# A minibinder for a Mucilaginibacter response regulator receiver domain-containing protein

Target sequence: MKKILLVDDNLDIVQIVEEVLAYEGFEVKAEMSGYGLIAIAEEYLPDLVILDYRLGDGNGGELCQQMKTCTALKHIPVIIFSAYIQPGSDLSDFGCDEVILKPFDLEVLAETVKRLLYRNAVKL

Starting binder: SRMRRLRQEVILIYREARKTMTIEEAYKYVEKAIEELARENGLDADEKRELDEVLDKIYRVTAFQ

Here is the predicted structure of the unmutated complex.
């Protein structure tokens, strides 16, 4: 079963995303803040991470950069949820694999997660 | 649990409706579907409110105010 780590302090997003992804057959662990996220990810070993860009206590882009510089975590695809993309901004500066703009479509969320989880899967 | 399955069903009905409907049309369609689910499953007022709240959350995350 694929494991997804979700970091978002909006309870509506947490509940709806958990239910959508659980229906797709994924295990979801939700965190309300980015505090200690690297340690949490190292213990949980998610197959995909979803980070809200604006967290009450931090910045999801910075957390993404930290994950991508960590040898144990850098292979894990990261989706950033963002309410806004400034013209000329390049979210690849964070090293994320995908950005989903808020408000978002539930099918876009489900399809993006599946695409990232299975893009380079080694078939056994 | 029954309520988890019904919450997931509300979300699924919404996702299917969105394939052919606008956000507003899908919202109204799912409102009617919740009434039907509540009747078919004998939901009490609190249980029905739980499904109505799922729809309201869907609207808040998928539609811009």
């Amino acid at each position: 079963m694929k494991k997804i780590l979700l970091v978002d302090d909006n309870l509506d997003i947490v509940q709806i995303v958990e239910e959508v992804l659980a229906y797709e057959g994924f295990e979801v662990k939700a965190e309300m803040s980015g505090y200690g996220l690297i340690a949490i990810a190292e213990e949980y070993l998610p197959d995909l991470v979803i980070l809200d860009y604006r967290l009450g206590d931090g910045n999801g882009g910075e957390l993404c950069q930290q994950m991508k510089t960590c040898t144990a975590l850098k292979h894990i695809p990261v989706i950033i949820f963002s309410a806004y993309i400034q013209p000329g901004s390049d979210l690849s500066d964070f090293g994320c694999d995908e950005v989903i703009l808020k408000p978002f479509d539930l099918e876009v969320l489900a399809e993006t997660v599946k695409r990232l989880l299975y893009r380079n899967a080694v078939k056994l | 649990s029954r309520m988890r399955r019904l919450r997931q069903e509300v979300i699924l009905i919404y996702r299917e409706a969105r394939k052919t409907m606008t956000i507003e049309e899908a919202y109204k369609y799912v409102e009617k579907a919740i009434e039907e689910l509540a009747r078919e499953n004998g939901l009490d007022a609190d249980e029905k409110r739980e499904l109505d709240e799922v729809l309201d959350k869907i609207y808040r995350v998928t539609a811009f105010q």

All structures and binding outcomes here were computed predictions, not measurements.

## The contact faces of helices 1 and 3

The first design combined R15K and F64Y, and its predicted hold on the target was far looser than that of the starting binder, the current lead. On binder helix 1, lysine kept arginine's salt bridges to target E24 and E107 but stopped packing against E107. On helix 3, either ring at 64 only grazed target P103. These small changes did not explain the drop.

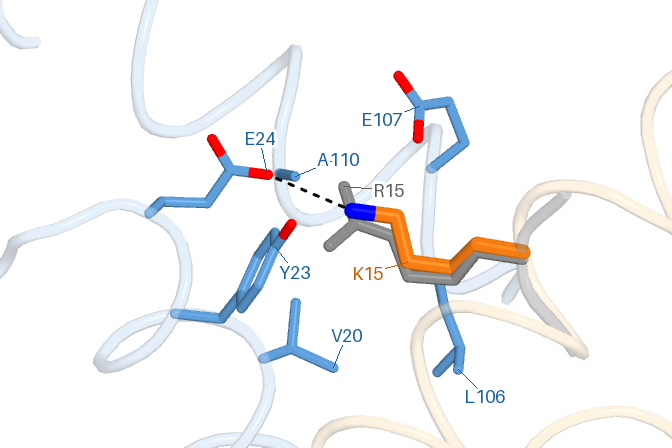
R15K near target E24, L106 and E107, with the old side chain gray, the new one orange and target residues blue. These views use one predicted model apiece and draw its polar contacts as dashes; the text follows the consensus of the predictions, so the two can differ.

I11T with K57M was expected to weaken binding. Binder I11 had rested against target E19, whereas threonine only brushed E19, V20 and L106. Methionine preserved K57's packing on target D12, Q15 and I16 but lost its hydrogen bond to Q15. A small polar residue at 11 may have suited its partly greasy surroundings poorly. Neither swap was kept.

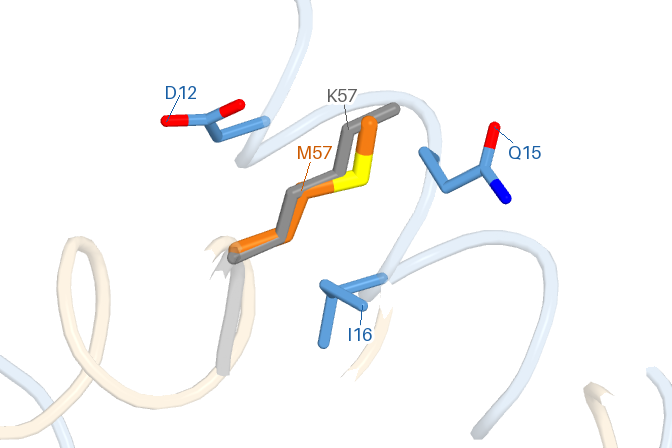
K57M beside target D12, Q15 and I16.

When L12I and I58L entered the current lead, predicted binding was essentially unchanged. Binder residue 12 still lay against target Y23, and 58 against target I16, as might be expected when one branched hydrocarbon replaces its isomer. The lead stayed.

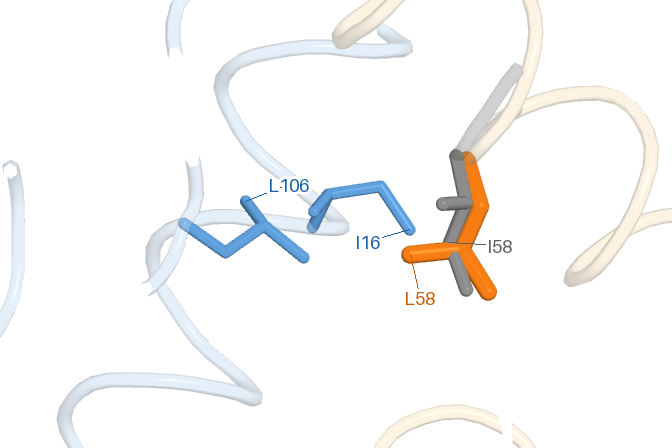
I58L beside target I16 and L106.

## Helix 3 and the binder's tail

With V54F and T62E, the modelled hold was firmer than the current lead's. Valine at 54 had hardly reached target Q15 and I16, while the larger phenylalanine covered both, along with E19. Glutamate at 62 retained threonine's contact with target L106, added packing on D105 and hydrogen-bonded to the L106 backbone, despite sitting near D105's negative charge. Elsewhere, binder I11 reached target V20, and binder Q65 engaged target N10 and I13. Extra buried surface and the backbone bond could both have helped. The two swaps were carried forward.

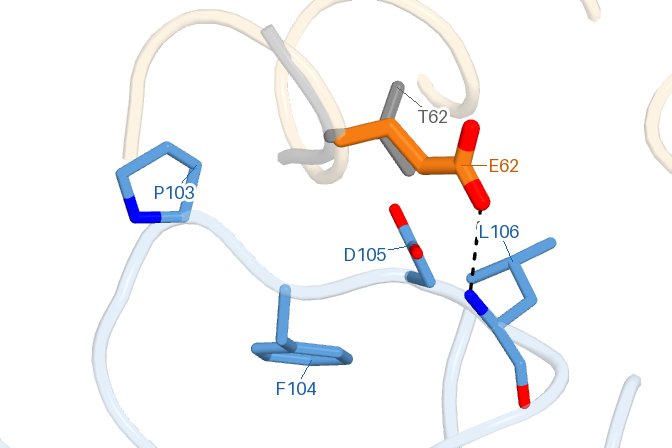
T62E beside target P103, F104, D105 and L106.

The forecast for R60H with Q65L was weaker binding. Histidine, shorter and mostly uncharged, gave up binder R60's salt bridge to target D12. At the binder's tail, leucine stayed on target I13 but lost glutamine's hydrogen bond to N10 and its packing on K102 and P103. The broken salt bridge was a plausible cause, though not isolated. The lead stood.

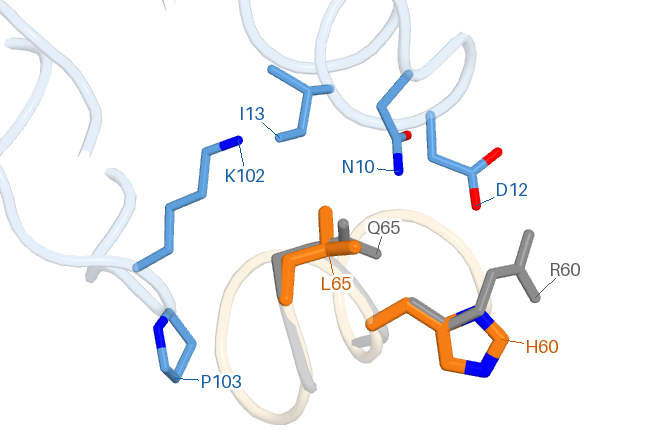
Q65L and R60H near target N10, D12 and I13.

Introducing L12I, E62M, A63V and Q65W sharply weakened computed binding. The swaps at 12 and 63 changed little around target Y23 and P103. Methionine at 62 touched target D105 but lost both the packing and the backbone bond to L106. Tryptophan at 65 lay on target A83, K102 and P103, abandoning N10 and I13. Binder Y14 and I58 also lost contacts, suggesting a wider disturbance. All were discarded.

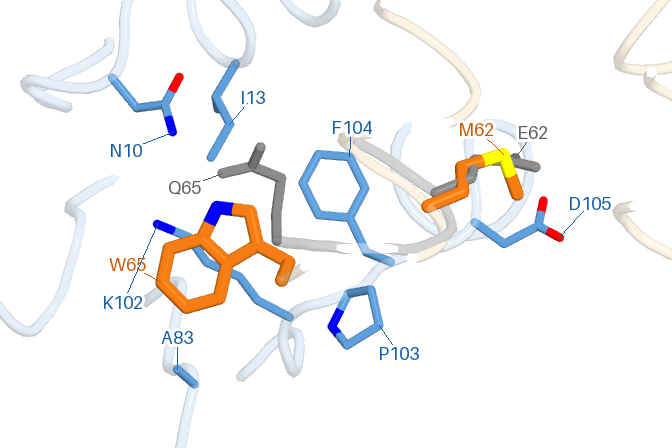
Q65W and E62M near target A83, K102, P103 and D105.

## Helix 1 and the target's 103–106 stretch

Judged against the current lead, R4K with I11M gave a predicted hold neither firmer nor looser. Binder R4 had only skimmed target E19 and A22, and lysine made no lasting contact. Methionine at 11 traded target E19 for I16 and L106 while staying on V20, apparently an even exchange for another hydrophobic side chain. The lead was retained.

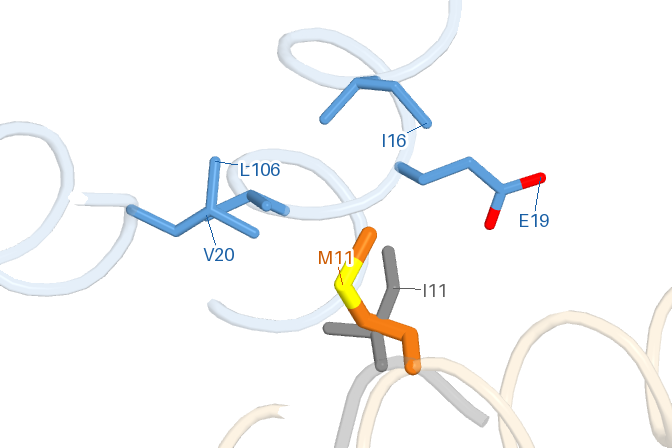
I11M among target I16, E19, V20 and L106.

Q8E with E62K was predicted to weaken binding severely, and the complex could not be placed reliably. Binder Q8 had hydrogen-bonded to target E19's side chain and backbone and leaned on Y23. Glutamate could not donate those bonds and might have repelled E19, while lysine at 62 could not accept a backbone hydrogen bond. Either might have been responsible, and both were dropped.

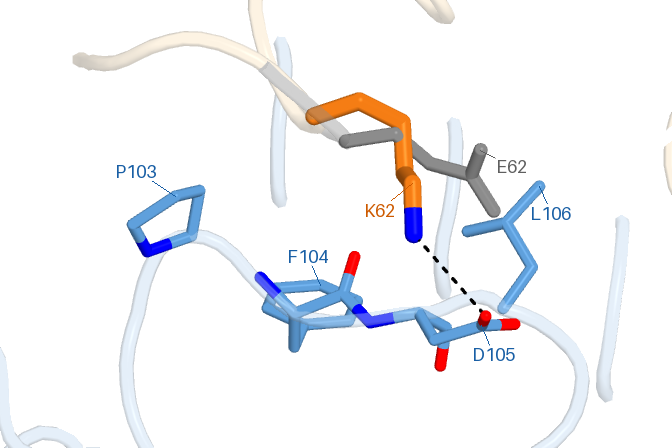
E62K beside target P103, F104, D105 and L106.

When R4Q, I11F, E62A and F64M were introduced, expected binding fell steeply, again without a dependable pose. Binder positions 4 and 64 had been peripheral. The likelier causes were a rigid ring crowding target E19 and V20 from position 11, or alanine removing E62's attachment to target L106. The lead was unchanged.

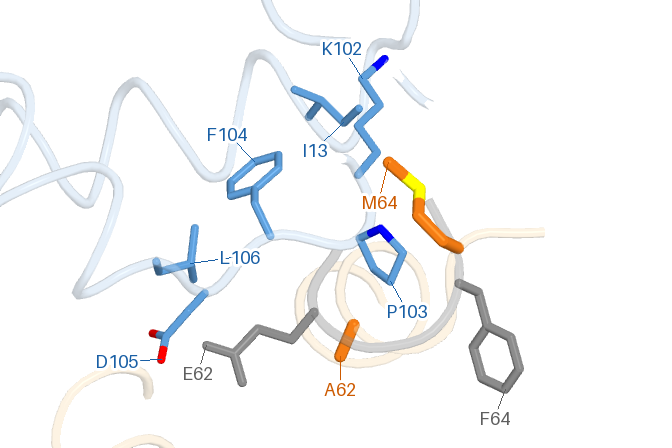
E62A and F64M near target P103, D105 and L106.

The design with Q8F, L12E, I58M and F64I had a firmer computed hold than the current lead. Phenylalanine at 8 replaced glutamine's hydrogen bonds with packing across target E19, A22 and Y23. Glutamate at 12 still rested on Y23, which binder I11 now reached too. Flexible methionine at 58 spanned target I16 and L106, where isoleucine had packed only on I16, and residue 64 remained marginal. Although binder Y14 and F54 each gave up some contact, broader nonpolar coverage seemed the likeliest benefit. All four swaps were carried forward, with none separately credited.

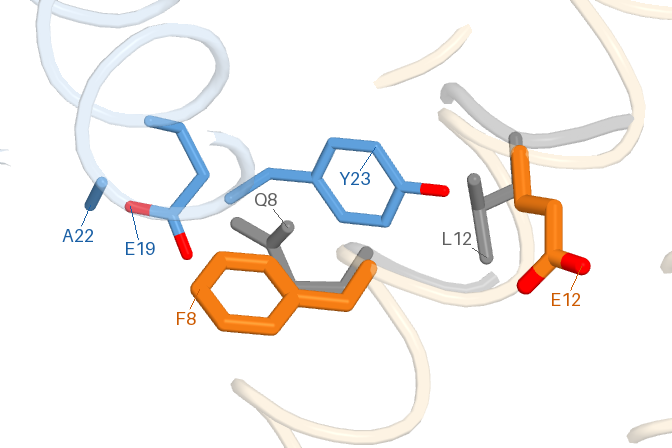
Q8F and L12E beside target E19, A22 and Y23.

## The charged edges

R7Q with E62R was expected to weaken binding greatly. Neutral glutamine lost binder R7's salt bridge and packing with target E19. Arginine at 62 might have seemed a match for target D105, yet it left D105 and L106 and only brushed P103 and F104. This suggested that the backbone hydrogen bond mattered more there than charge pairing, though the loss at 7 confounded the comparison. Neither was adopted.

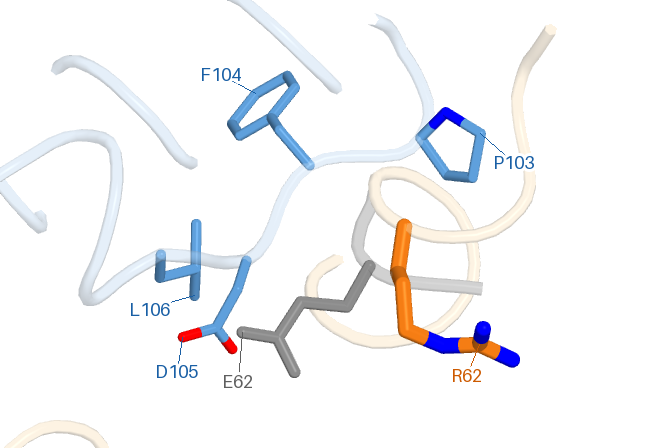
E62R near target P103, F104, D105 and L106.

Adding R15D, K57R, M58L and R60N left predicted binding much weaker. Aspartate erased binder R15's salt bridges to target E24 and E107 and put a like charge near E24, probably the main cost. Arginine at 57 reproduced lysine's contacts, leucine at 58 kept target L106 but lost I16, and asparagine at 60 reduced the salt bridge with target D12 to a hydrogen bond. The lead stayed.

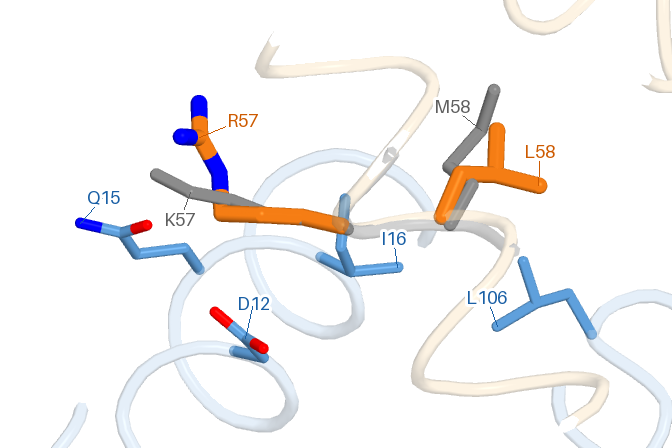
K57R and M58L beside target D12, Q15, I16 and L106.

With I11V and Q65L, the modelled hold roughly matched the current lead's. The smaller valine kept target Y23 but released E19 and V20, and leucine again kept target I13 without bonding to N10. That bond therefore looked dispensable, making R60H the stronger suspect in the earlier pairing with Q65L. The swaps were set aside.

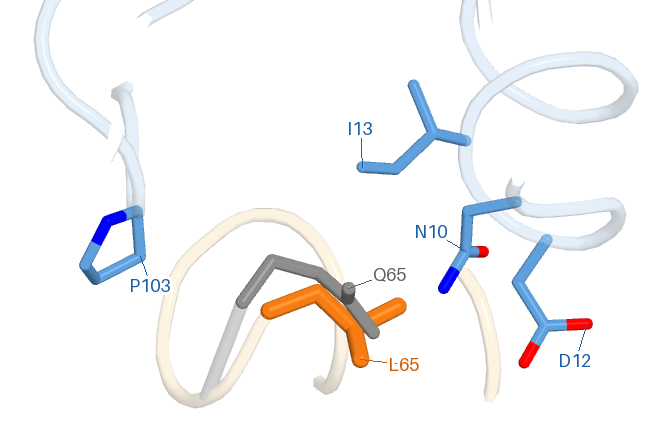
Q65L near target N10, D12, I13 and P103.

R15K, K57A, M58I and I64E were together expected to leave binding about the same. Lysine preserved the salt bridges to target E24 and E107, so positive charge seemed sufficient at 15 in this background. Alanine at 57 and isoleucine at 58 each packed only on target I16, while binder F54 and R60 gained packing on target Q15 and D12, perhaps compensating. Residue 64 still only skimmed target P103. The lead stood.

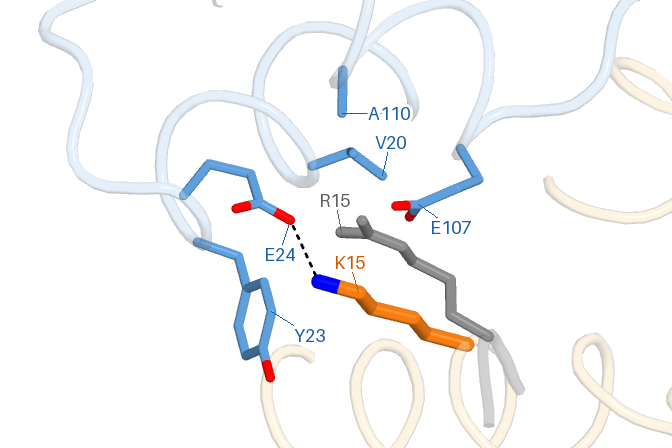
R15K near target Y23, E24 and E107.

When F8Q, R18Q, M58I and E62T were introduced, computed binding weakened greatly. Glutamine at 8 packed only on target Y23, and glutamine at 18 lost the salt bridge to target D105. Isoleucine at 58 scarcely met target I16 or L106, and threonine at 62 touched L106 without the backbone bond. The losses probably accumulated, and none of the swaps was kept.

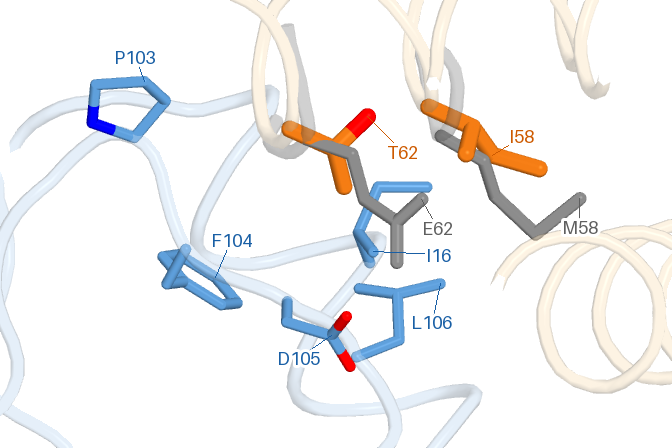
E62T and M58I near target I16, D105 and L106.

## Around binder positions 61 and 64

Against the current lead, I11V with V61Y had a far looser predicted hold and no trustworthy pose. Binder V61 had nestled among target D12, I13, I16 and F104. Since I11V had been tolerated earlier, the bulky tyrosine most likely overfilled this site. The lead was retained.

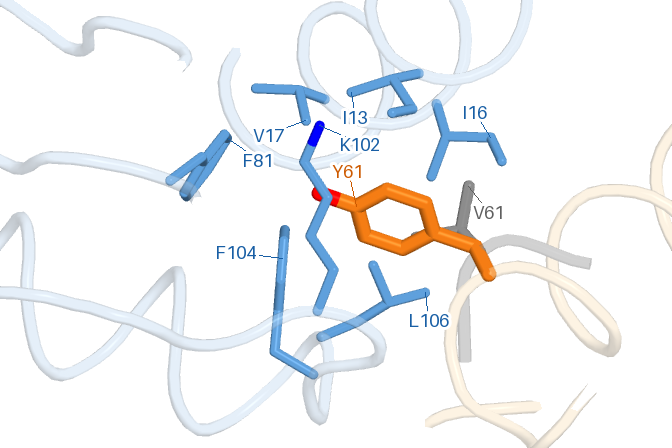
V61Y among target I13, I16, F81 and F104.

The prediction for E9K with I64F was little change in binding. Neither charge at binder position 9 made lasting contact, and either residue at 64 only grazed target P103. Both apparently lay outside the main interface, and the lead stayed.

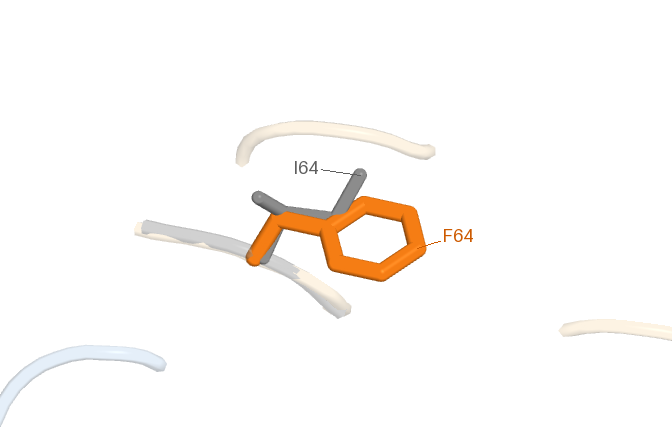
I64F, with no target residue close enough to be drawn.

Introducing V61E and A63E weakened expected binding drastically, leaving the pose uncertain. Binder A63 had been peripheral, but glutamate at 61 would have put a charge against hydrophobic target I13, I16 and F104, and near acidic D12. That seemed the likelier problem. Both were dropped.

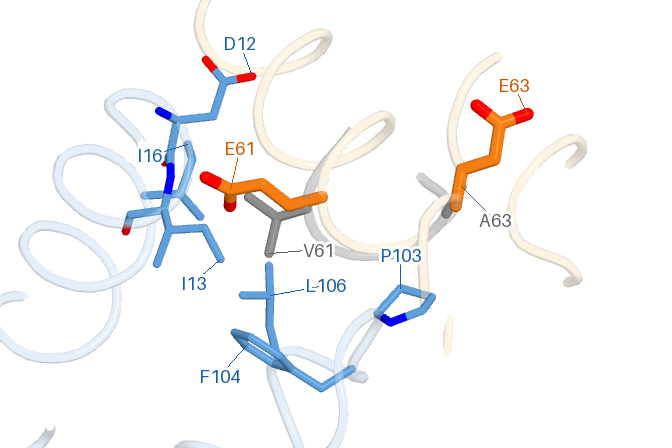
V61E and A63E, laid onto the earlier design's pose, near target D12, I13, I16 and F104.

With I11A, Y14K, K57D and Q65N, the computed hold was far looser, and no reliable pose emerged. Alanine would have removed most of binder I11's packing on target E19, V20 and Y23, and aspartate at 57 might have repelled target D12. Binder Y14 had only skimmed target L106, and Q65 had already proved replaceable. The causes could not be separated, and the lead remained.

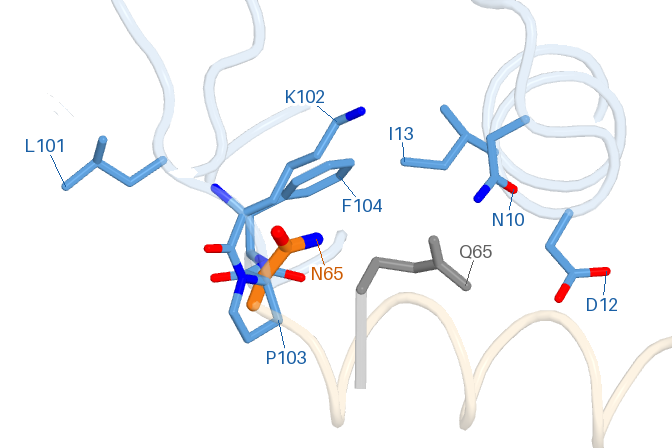
Q65N, laid onto the earlier design's pose, near target N10, I13 and P103.

## The whole interface

The best design carried Q8F, L12E, V54F, I58M, T62E and F64I. It had a confidently modelled interface and was predicted to bind better than the start.

Final binder: SRMRRLRFEVIEIYREARKTMTIEEAYKYVEKAIEELARENGLDADEKRELDEFLDKMYRVEAIQ

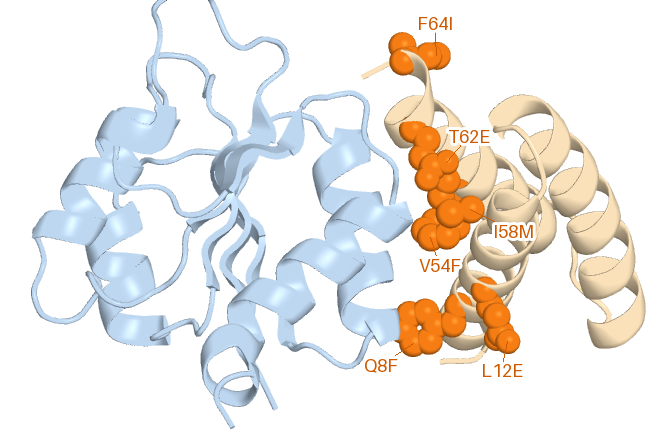
The final complex, with the target pale blue, the binder pale orange and side chains differing from the start as orange spheres.

The predictions favored a hydrophobic center bordered by positive charges, although every comparison involved several swaps. The center called for compact valine at binder 61 against target I13, I16 and F104, with nonpolar, nonaromatic residues at 11 and 58. Phenylalanines at 8 and 54 accompanied the gains, covering target E19 and its helical neighbors.

At the edges, the favored designs placed basic binder residues 7, 15, 18 and 60 opposite target E19, E24/E107, D105 and D12, respectively. Glutamate at 62, bonded to the target L106 backbone, was also favored: every later design that replaced it fared far worse. Binder positions 9, 64 and 65 tolerated some variation. The predictions argued against bulk or charge at 61, very small or polar residues at 11, and acidic residues at 8, 15 or 57, facing the target's own acids.